The target is the iron chaperone from Hujiaoplasma nucleasis.

Target sequence: MDVFNDFINQIQDDEKRQVINDLLKQIQDDYPELEAVIKWNQPMFTHHGTYIIGLSLSKHHFALSPEQKTIQVFSNEIIDSGYEHSKMIIRFPWKKEINYQLIKKMIEYNINDKMNEDHFWRQT

Starting minibinder sequence: DLEFFINNIMKKFYGLDPKEVMFELAENVKHLSPKLKKKIKKAFKKYVKKVKKVLKKKKKKDPDDAEDYKDEIWEPLLDFAEKVDKLVRKNQ

Computed backbone of the complex, before any changes:
Amino acid sequence: MDVFNDFINQIQDDEKRQVINDLLKQIQDDYPELEAVIKWNQPMFTHHGTYIIGLSLSKHHFALSPEQKTIQVFSNEIIDSGYEHSKMIIRFPWKKEINYQLIKKMIEYNINDKMNEDHFWRQT
Amino acid sequence: DLEFFINNIMKKFYGLDPKEVMFELAENVKHLSPKLKKKIKKAFKKYVKKVKKVLKKKKKKDPDDAEDYKDEIWEPLLDFAEKVDKLVRKNQ
């Protein structure tokens, strides 16, 4: 059974469930080197035991966290894509089409920047 | 009762029992220096403070819509976890 199945099946809204299912599956398909894990009851992707990106749901958006450094690096592109962000999360409104290319860039940045990371979280 | 309130939020949104989290934290750090334990406890107090601020704000908005503040609780949890990890790494 897929690690994310229970999380996805608990999403009661059919359209939100489909959006999240499609997003998580696309990340798994594009980055087979990432391990899918559930931590703190939230879906996350790791690479050799290091955190790459995690997801949380809210009423009007879902949130991704690629760590603070990555938000800082991509801050202009996040804003240009029309997404609100804070220090550690990016908010993706349910009603707006997902800029998946931005998500790919952040994942690939973290894979490369954390290539030699041996702890779950980035030190710097 | 702050502890009771935080327990309910953590359990509701993350499936975590904060008493078990604090117990696991205490067990994982009991072999660490007193100085490092103090820093970790300080980071936890900061996390509690941030959650308290979020919950105060939500009382004014719509206290019955728990999903409205879920990511505002998630972000302090991420920050706390990252801080603890950095402290442990620095003092290995």

All structures and outcomes here are computed predictions, and none has been confirmed by experiment.

## Variant 1: positions 14 and 71

With p.Tyr14Phe and p.Asp71Ser, the binder ranks better than the starting design. Binder Tyr14 only grazes the target, whereas Phe14, lacking the hydroxyl, rests against target Trp40. In binder helix 5, Ser71 gives up the aspartate's salt bridge to target Arg91 and its contact with Ile89, but keeps a hydrogen bond to His61 and adds bonds to Ser58. Either change could explain the gain. Both are kept, and this variant becomes the template, the best design so far, on which new mutations are made.

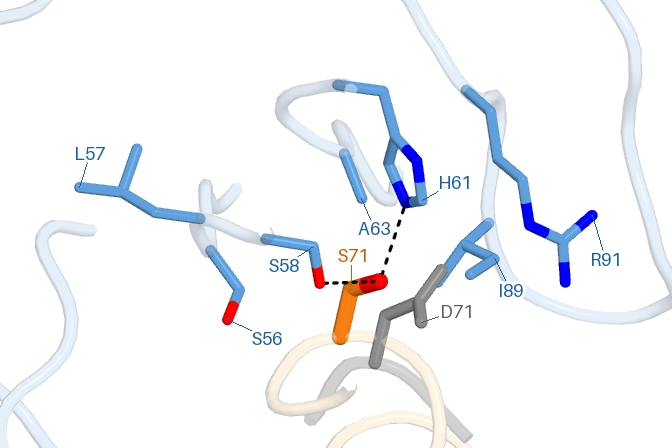
p.Asp71Ser near target Ser58, His61 and Arg91, with the old side chain in gray, the new one in orange and target residues in blue. In every panel, a dashed line is a polar contact in that particular model; the discussion ignores those that don't recur across predictions.

## Variant 2: positions 75 and 77

Predicted affinity falls sharply with p.Glu75Asp and p.Leu77Ser. In the template, binder Glu75 hydrogen-bonds to target Ser86 and the backbone of Lys87 and Met88, while binder Leu77 lies against target Trp40. The variant cannot be placed reliably on the target, so the cause is an inference: aspartate may be too short to reach the loop, and serine offers little surface to an aromatic ring. Neither mutation is kept.

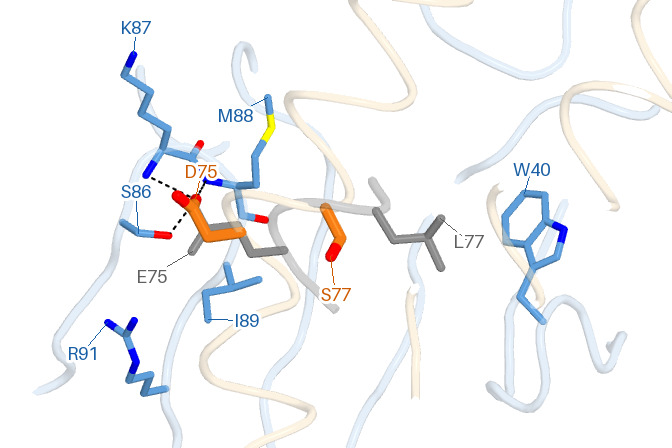
p.Glu75Asp and p.Leu77Ser with target Trp40, Ser86, Lys87 and Met88.

## Variant 3: positions 24, 70 and 82

The combination of p.Glu24Leu, p.Lys70Val and p.Glu82Gln is predicted to be strongly advantageous. Binder Gln82 settles against target Trp121, which the glutamate only brushes, and a neutral amide plausibly suits that ring better than a negative charge. Binder Val70 makes the same backbone hydrogen bond to target Ser58 as the lysine. Binder position 24 goes from a glancing contact with target Lys39 to no consistent contact. Position 82 shows the clearest new interaction, but the credit cannot be divided, and all three mutations enter the template.

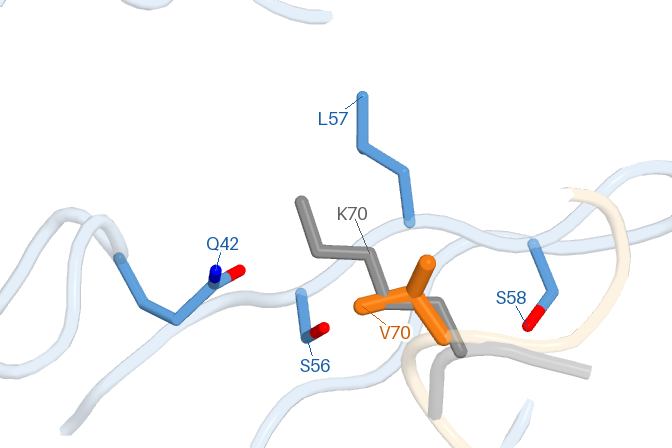
p.Lys70Val beside target Gln42, Ser56, Leu57 and Ser58.

## Variant 4: position 74

On its own, p.Trp74Phe is predicted to be tolerated, ranking level with the template. Binder Trp74 spreads over the target's strands, touching Gln42, Gly54, Leu55, Ser56, Ala63 and Ser65, along with nearby Ile89. The smaller phenylalanine keeps target Gln42 and Ser56 and trades the rest for Trp40 and Met44. Those new contacts may make up for the lost ones. With no net gain, the template retains Trp74.

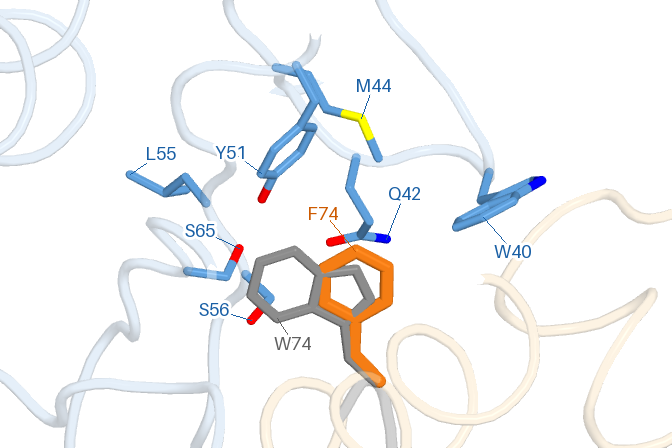
p.Trp74Phe among target Trp40, Gln42, Met44 and Ser56.

## Variant 5: position 86

Computed binding holds steady with p.Lys86Ser. Binder Lys86 has no lasting contact with the target, and the serine only skims target Thr124. The position appears to lie at the margin of the interface, where neither side chain contributes much. Lys86 stays.

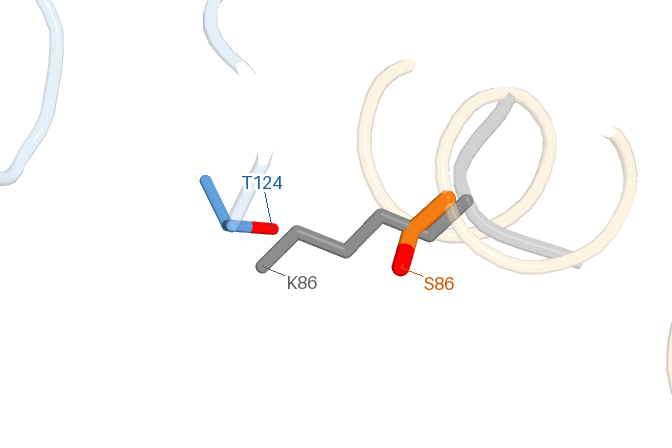
p.Lys86Ser near target Thr124.

## Variant 6: position 71

The p.Ser71Ala variant ranks about the same as the template. Removing the hydroxyl costs the side-chain hydrogen bonds to target Ser58 and His61. However, alanine still sits against target Ser56 and keeps the backbone bonds to Leu57 and Ser58, while binder Glu72 picks up a bond to target Ser58. The main chain seems to matter more here than the hydroxyl. The template is unchanged.

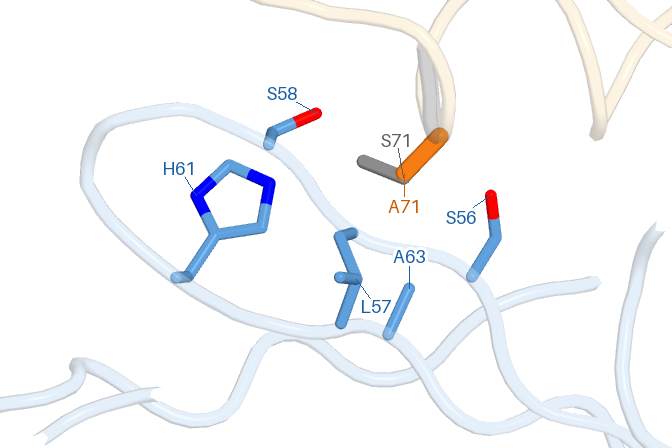
p.Ser71Ala with target Ser56, Leu57, Ser58 and His61.

## Variant 7: positions 16, 70 and 77

Together, p.Leu16Phe, p.Val70Pro and p.Leu77Asp are predicted to be severely damaging. No dependable model of the complex emerges, leaving only the template's contacts to reason from. Binder Leu16 and Leu77 both touch target Trp40, so phenylalanine could crowd that ring and aspartate would put a charge against it. Binder Val70 bonds to target Ser58 through its backbone, which proline could disturb because it restricts the main chain and lacks an amide hydrogen. Any of these could be responsible, and all three are dropped.

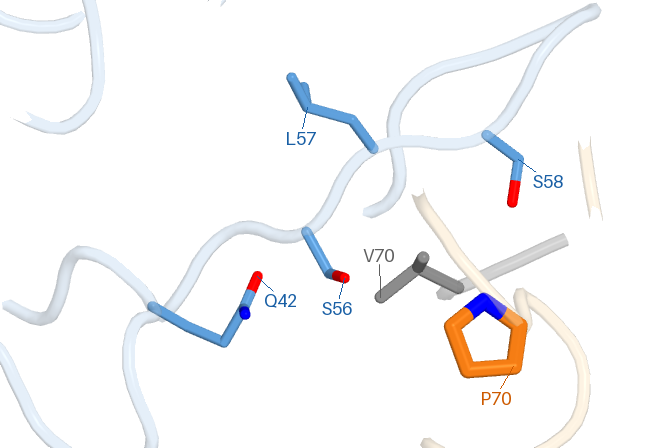
p.Val70Pro, with the variant superimposed on the template's pose, near target Ser56, Leu57 and Ser58.

## Variant 8: positions 72 and 74

Combining p.Glu72Arg with p.Trp74Tyr sends computed binding down steeply. Binder Glu72 hydrogen-bonds to target His61 and forms a salt bridge with Arg91. Arginine loses both interactions and brings its own positive charge next to target Arg91. Binder Tyr74 touches target Trp40, Gln42 and Ser56, covering less of the strands than tryptophan does. Since phenylalanine is tolerated with similar contacts, charge repulsion is the likelier cause, although the tyrosine hydroxyl may carry a cost too. Neither mutation goes forward.

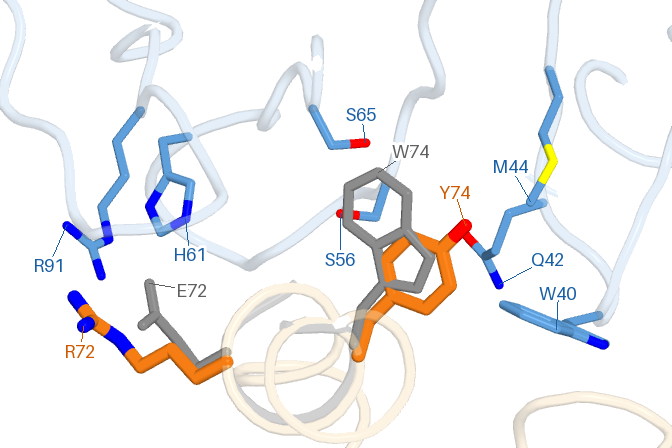
p.Trp74Tyr and p.Glu72Arg with target Trp40, Gln42, Ser56, His61 and Arg91.

## Variant 9: positions 16 and 75

The variant carrying p.Leu16Asn and p.Glu75Leu ranks far worse, and its position on the target is uncertain. A leucine side chain cannot reproduce the hydrogen bonds from binder Glu75 to the target loop at Ser86 to Met88. Asparagine, meanwhile, puts a polar group where binder Leu16 gives target Trp40 a hydrophobic neighbor. Both are plausible mismatches, and both are discarded.

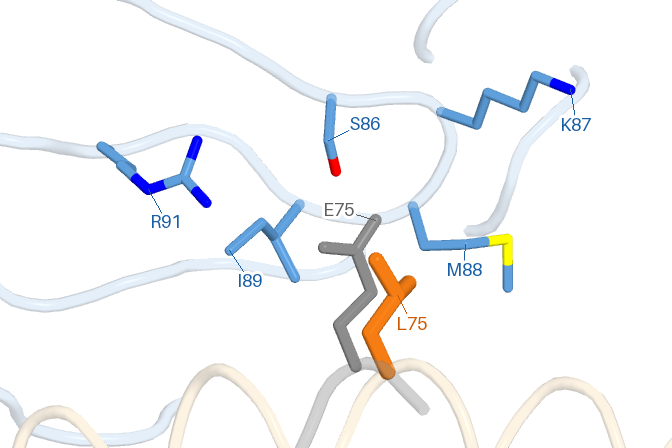
p.Glu75Leu beside target Ser86, Lys87, Met88 and Ile89.

## Variant 10: positions 78 and 79

With p.Leu78Gln and p.Asp79Glu, predicted affinity falls. Binder Leu78 touches both target Trp40 and Trp121, and glutamine exchanges that packing for a hydrogen bond to target Ser65. Binder Glu79 keeps the aspartate's contact with target Met88 and adds a salt bridge to Lys87. The new polar interactions apparently do not repay the lost hydrophobic contact, though this pair alone cannot separate the two effects. The template stays as it is.

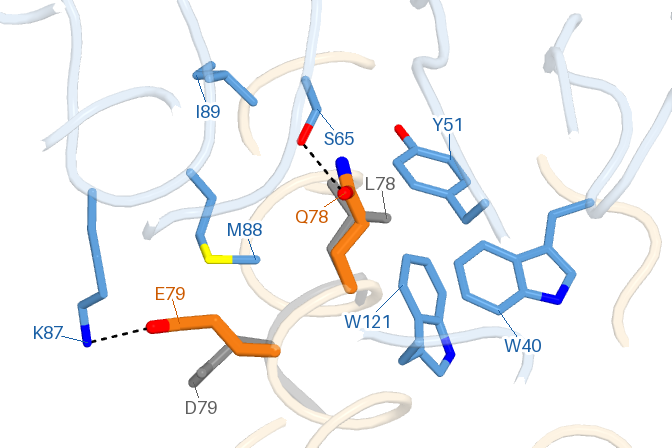
p.Leu78Gln and p.Asp79Glu among target Trp40, Ser65, Lys87, Met88 and Trp121.

## Variant 11: positions 69 and 89

The pair p.Tyr69Glu and p.Arg89Lys is predicted to be tolerated, with no real change in rank. Binder position 69 only grazes the target near Ser58 in either form. Binder Arg89 forms a salt bridge with target Glu117 and hydrogen-bonds to His119 and the Trp121 backbone. Lysine loses these but still lies along target His119 and Gln123, and binder Asp85 gains a bond to target Gln123. The arginine's polar contacts therefore look replaceable, at least in this combination. Neither mutation is adopted.

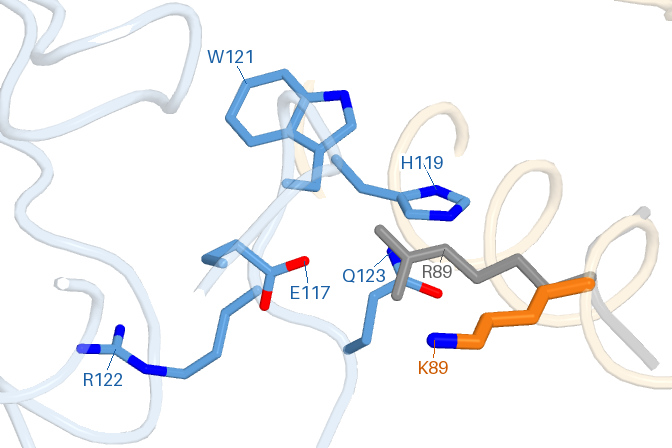
p.Arg89Lys with target Glu117, His119, Trp121 and Gln123.

## Variant 12: positions 75 and 78

Computed binding goes down a long way with p.Glu75Ile and p.Leu78Tyr, and no trustworthy bound arrangement is found. Isoleucine cannot supply the hydrogen bonds that binder Glu75 makes to the target's Ser86 loop. Tyrosine may be too bulky for the space that binder Leu78 fills by target Trp40 and Trp121. The pair is rejected. This is another large loss involving Glu75, but again a second mutation clouds the cause.

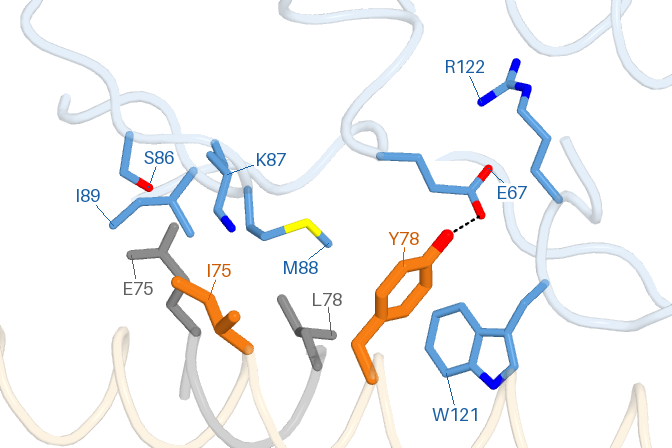
p.Glu75Ile and p.Leu78Tyr near target Ser86, Lys87, Met88 and Trp121.

## Variant 13: position 82

The single mutation p.Gln82Arg ranks worse. Binder Gln82 rests on target Trp121, whereas arginine makes only fleeting contact with Trp121 and Arg122. Lost packing is a likely reason, and a positive charge near target Arg122 may add to it. New links elsewhere, from binder Phe13 to target Gln42 and from binder Glu27 to target Lys39, do not make up the difference. Gln82 remains.

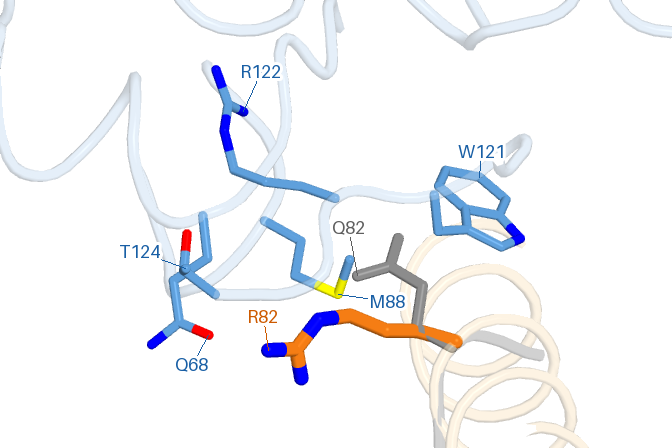
p.Gln82Arg beside target Trp121 and Arg122.

## Variant 14: positions 77 and 89

Predicted affinity falls heavily when p.Leu77Val is paired with p.Arg89Trp. Valine still reaches target Trp40, but neighboring binder Leu78 loses its contact with that ring. Binder Trp89 lies against target His119 and Gln123 without the arginine's salt bridge or hydrogen bonds. Similar losses are tolerated in variants 4 and 11, so the contacts do not readily explain so large a drop. The bulk of tryptophan or the poor fit of branched valine in a helix may contribute. Both mutations are left behind.

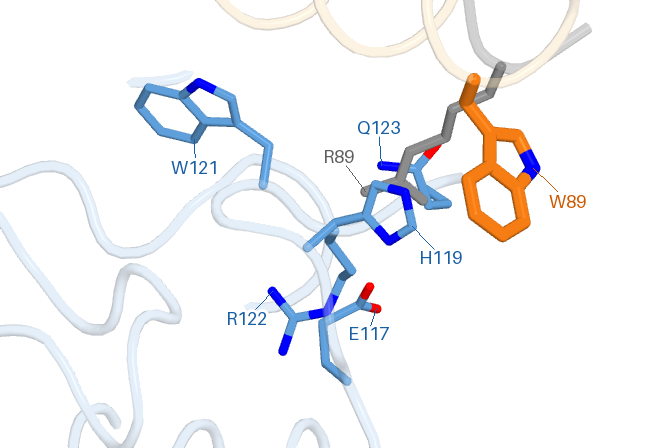
p.Arg89Trp with target Glu117, His119, Trp121 and Gln123.

## Variant 15: position 71

Introducing p.Ser71Glu leaves predicted affinity essentially unchanged. Binder Glu71 keeps the backbone bond to target Leu57 and a hydrogen bond to His61, reaches Ala63 and Ile89, and forms a salt bridge with Arg91. At the same time, binder Glu72 lets go of target His61 and Arg91 and bonds to Ser58 instead. One glutamate seems simply to take over the other's job. The template keeps Ser71.

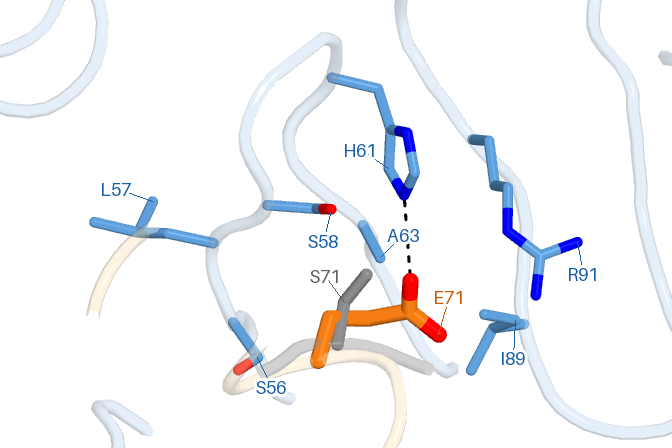
p.Ser71Glu among target Ser56, Leu57, His61, Ile89 and Arg91.

## Variant 16: position 65

Computed binding goes up with p.Asp65Glu. Neither the aspartate in the template nor the longer glutamate makes a persistent contact with the target from this site in binder helix 4, so the contacts do not explain the gain. Glutamate generally favors helices more than aspartate does and might steady this part of the binder, but that is conjecture. Glu65 joins the template.

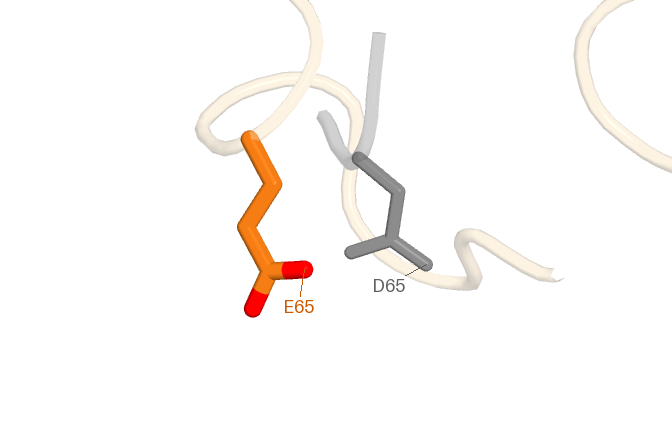
p.Asp65Glu, with no target residue close enough to be drawn.

## Variant 17: position 79

By itself, p.Asp79Glu is predicted to be tolerated, ranking alongside the updated template. Here binder Asp79 already forms a salt bridge with target Lys87, and glutamate preserves it while adding contact with Met88. This points to p.Leu78Gln as the likely cause of the loss in variant 10, although the two templates differ at position 65. Asp79 is retained.

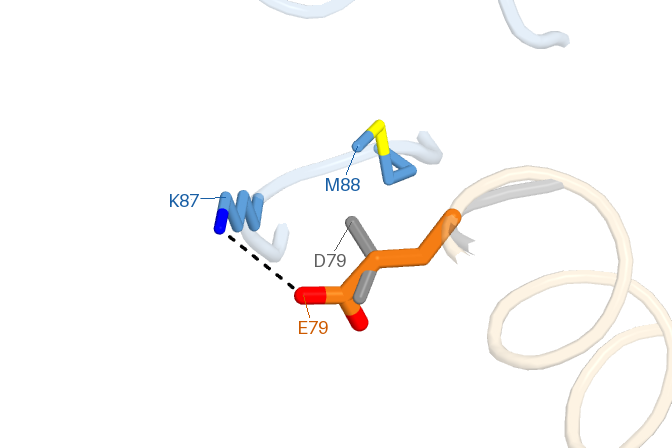
p.Asp79Glu next to target Lys87 and Met88.

## The final design and what the target favors

Variant 16 is the best design overall. It carries p.Tyr14Phe, p.Glu24Leu, p.Asp65Glu, p.Lys70Val, p.Asp71Ser and p.Glu82Gln, ranks far better than the start, and has a confidently predicted interface.

Final sequence: DLEFFINNIMKKFFGLDPKEVMFLLAENVKHLSPKLKKKIKKAFKKYVKKVKKVLKKKKKKDPDEAEDYVSEIWEPLLDFAQKVDKLVRKNQ

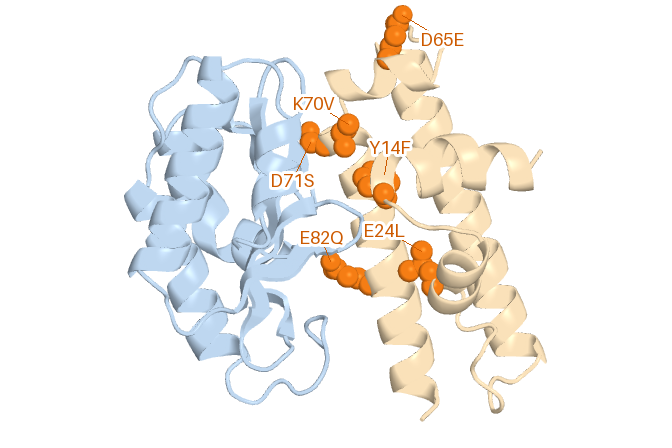
The whole final complex, with the target in pale blue, the binder in pale orange and side chains that differ from the start as orange spheres.

The predictions favor a binder that covers target Trp40 and Trp121 with uncharged, mostly hydrophobic side chains. Binder Phe14, Leu16 and Leu77 meet the first ring, Leu78 and Ala81 touch both, and Gln82 rests on the second. Binder position 74 lays an aromatic ring on the target's strands, with tryptophan and phenylalanine ranking alike.

Around that core, the favored design pairs binder Glu72 with target His61 and Arg91, binder Glu75 with the target's Ser86 to Met88 loop, and an acid at binder position 79 with target Lys87. Binder positions 70 and 71 hold target Leu57 and Ser58 largely through the backbone, and position 71 accepts serine, alanine or glutamate. Arginine or lysine at binder position 89 lies along target His119 and Gln123.

The predictions argue most directly against arginine at binder position 82, and probably against glutamine at 78. Other warnings come only from combined mutations: avoid replacing Glu75, putting a positive charge at 72, placing proline at 70 or tryptophan at 89, or exchanging the leucines at 16 and 77.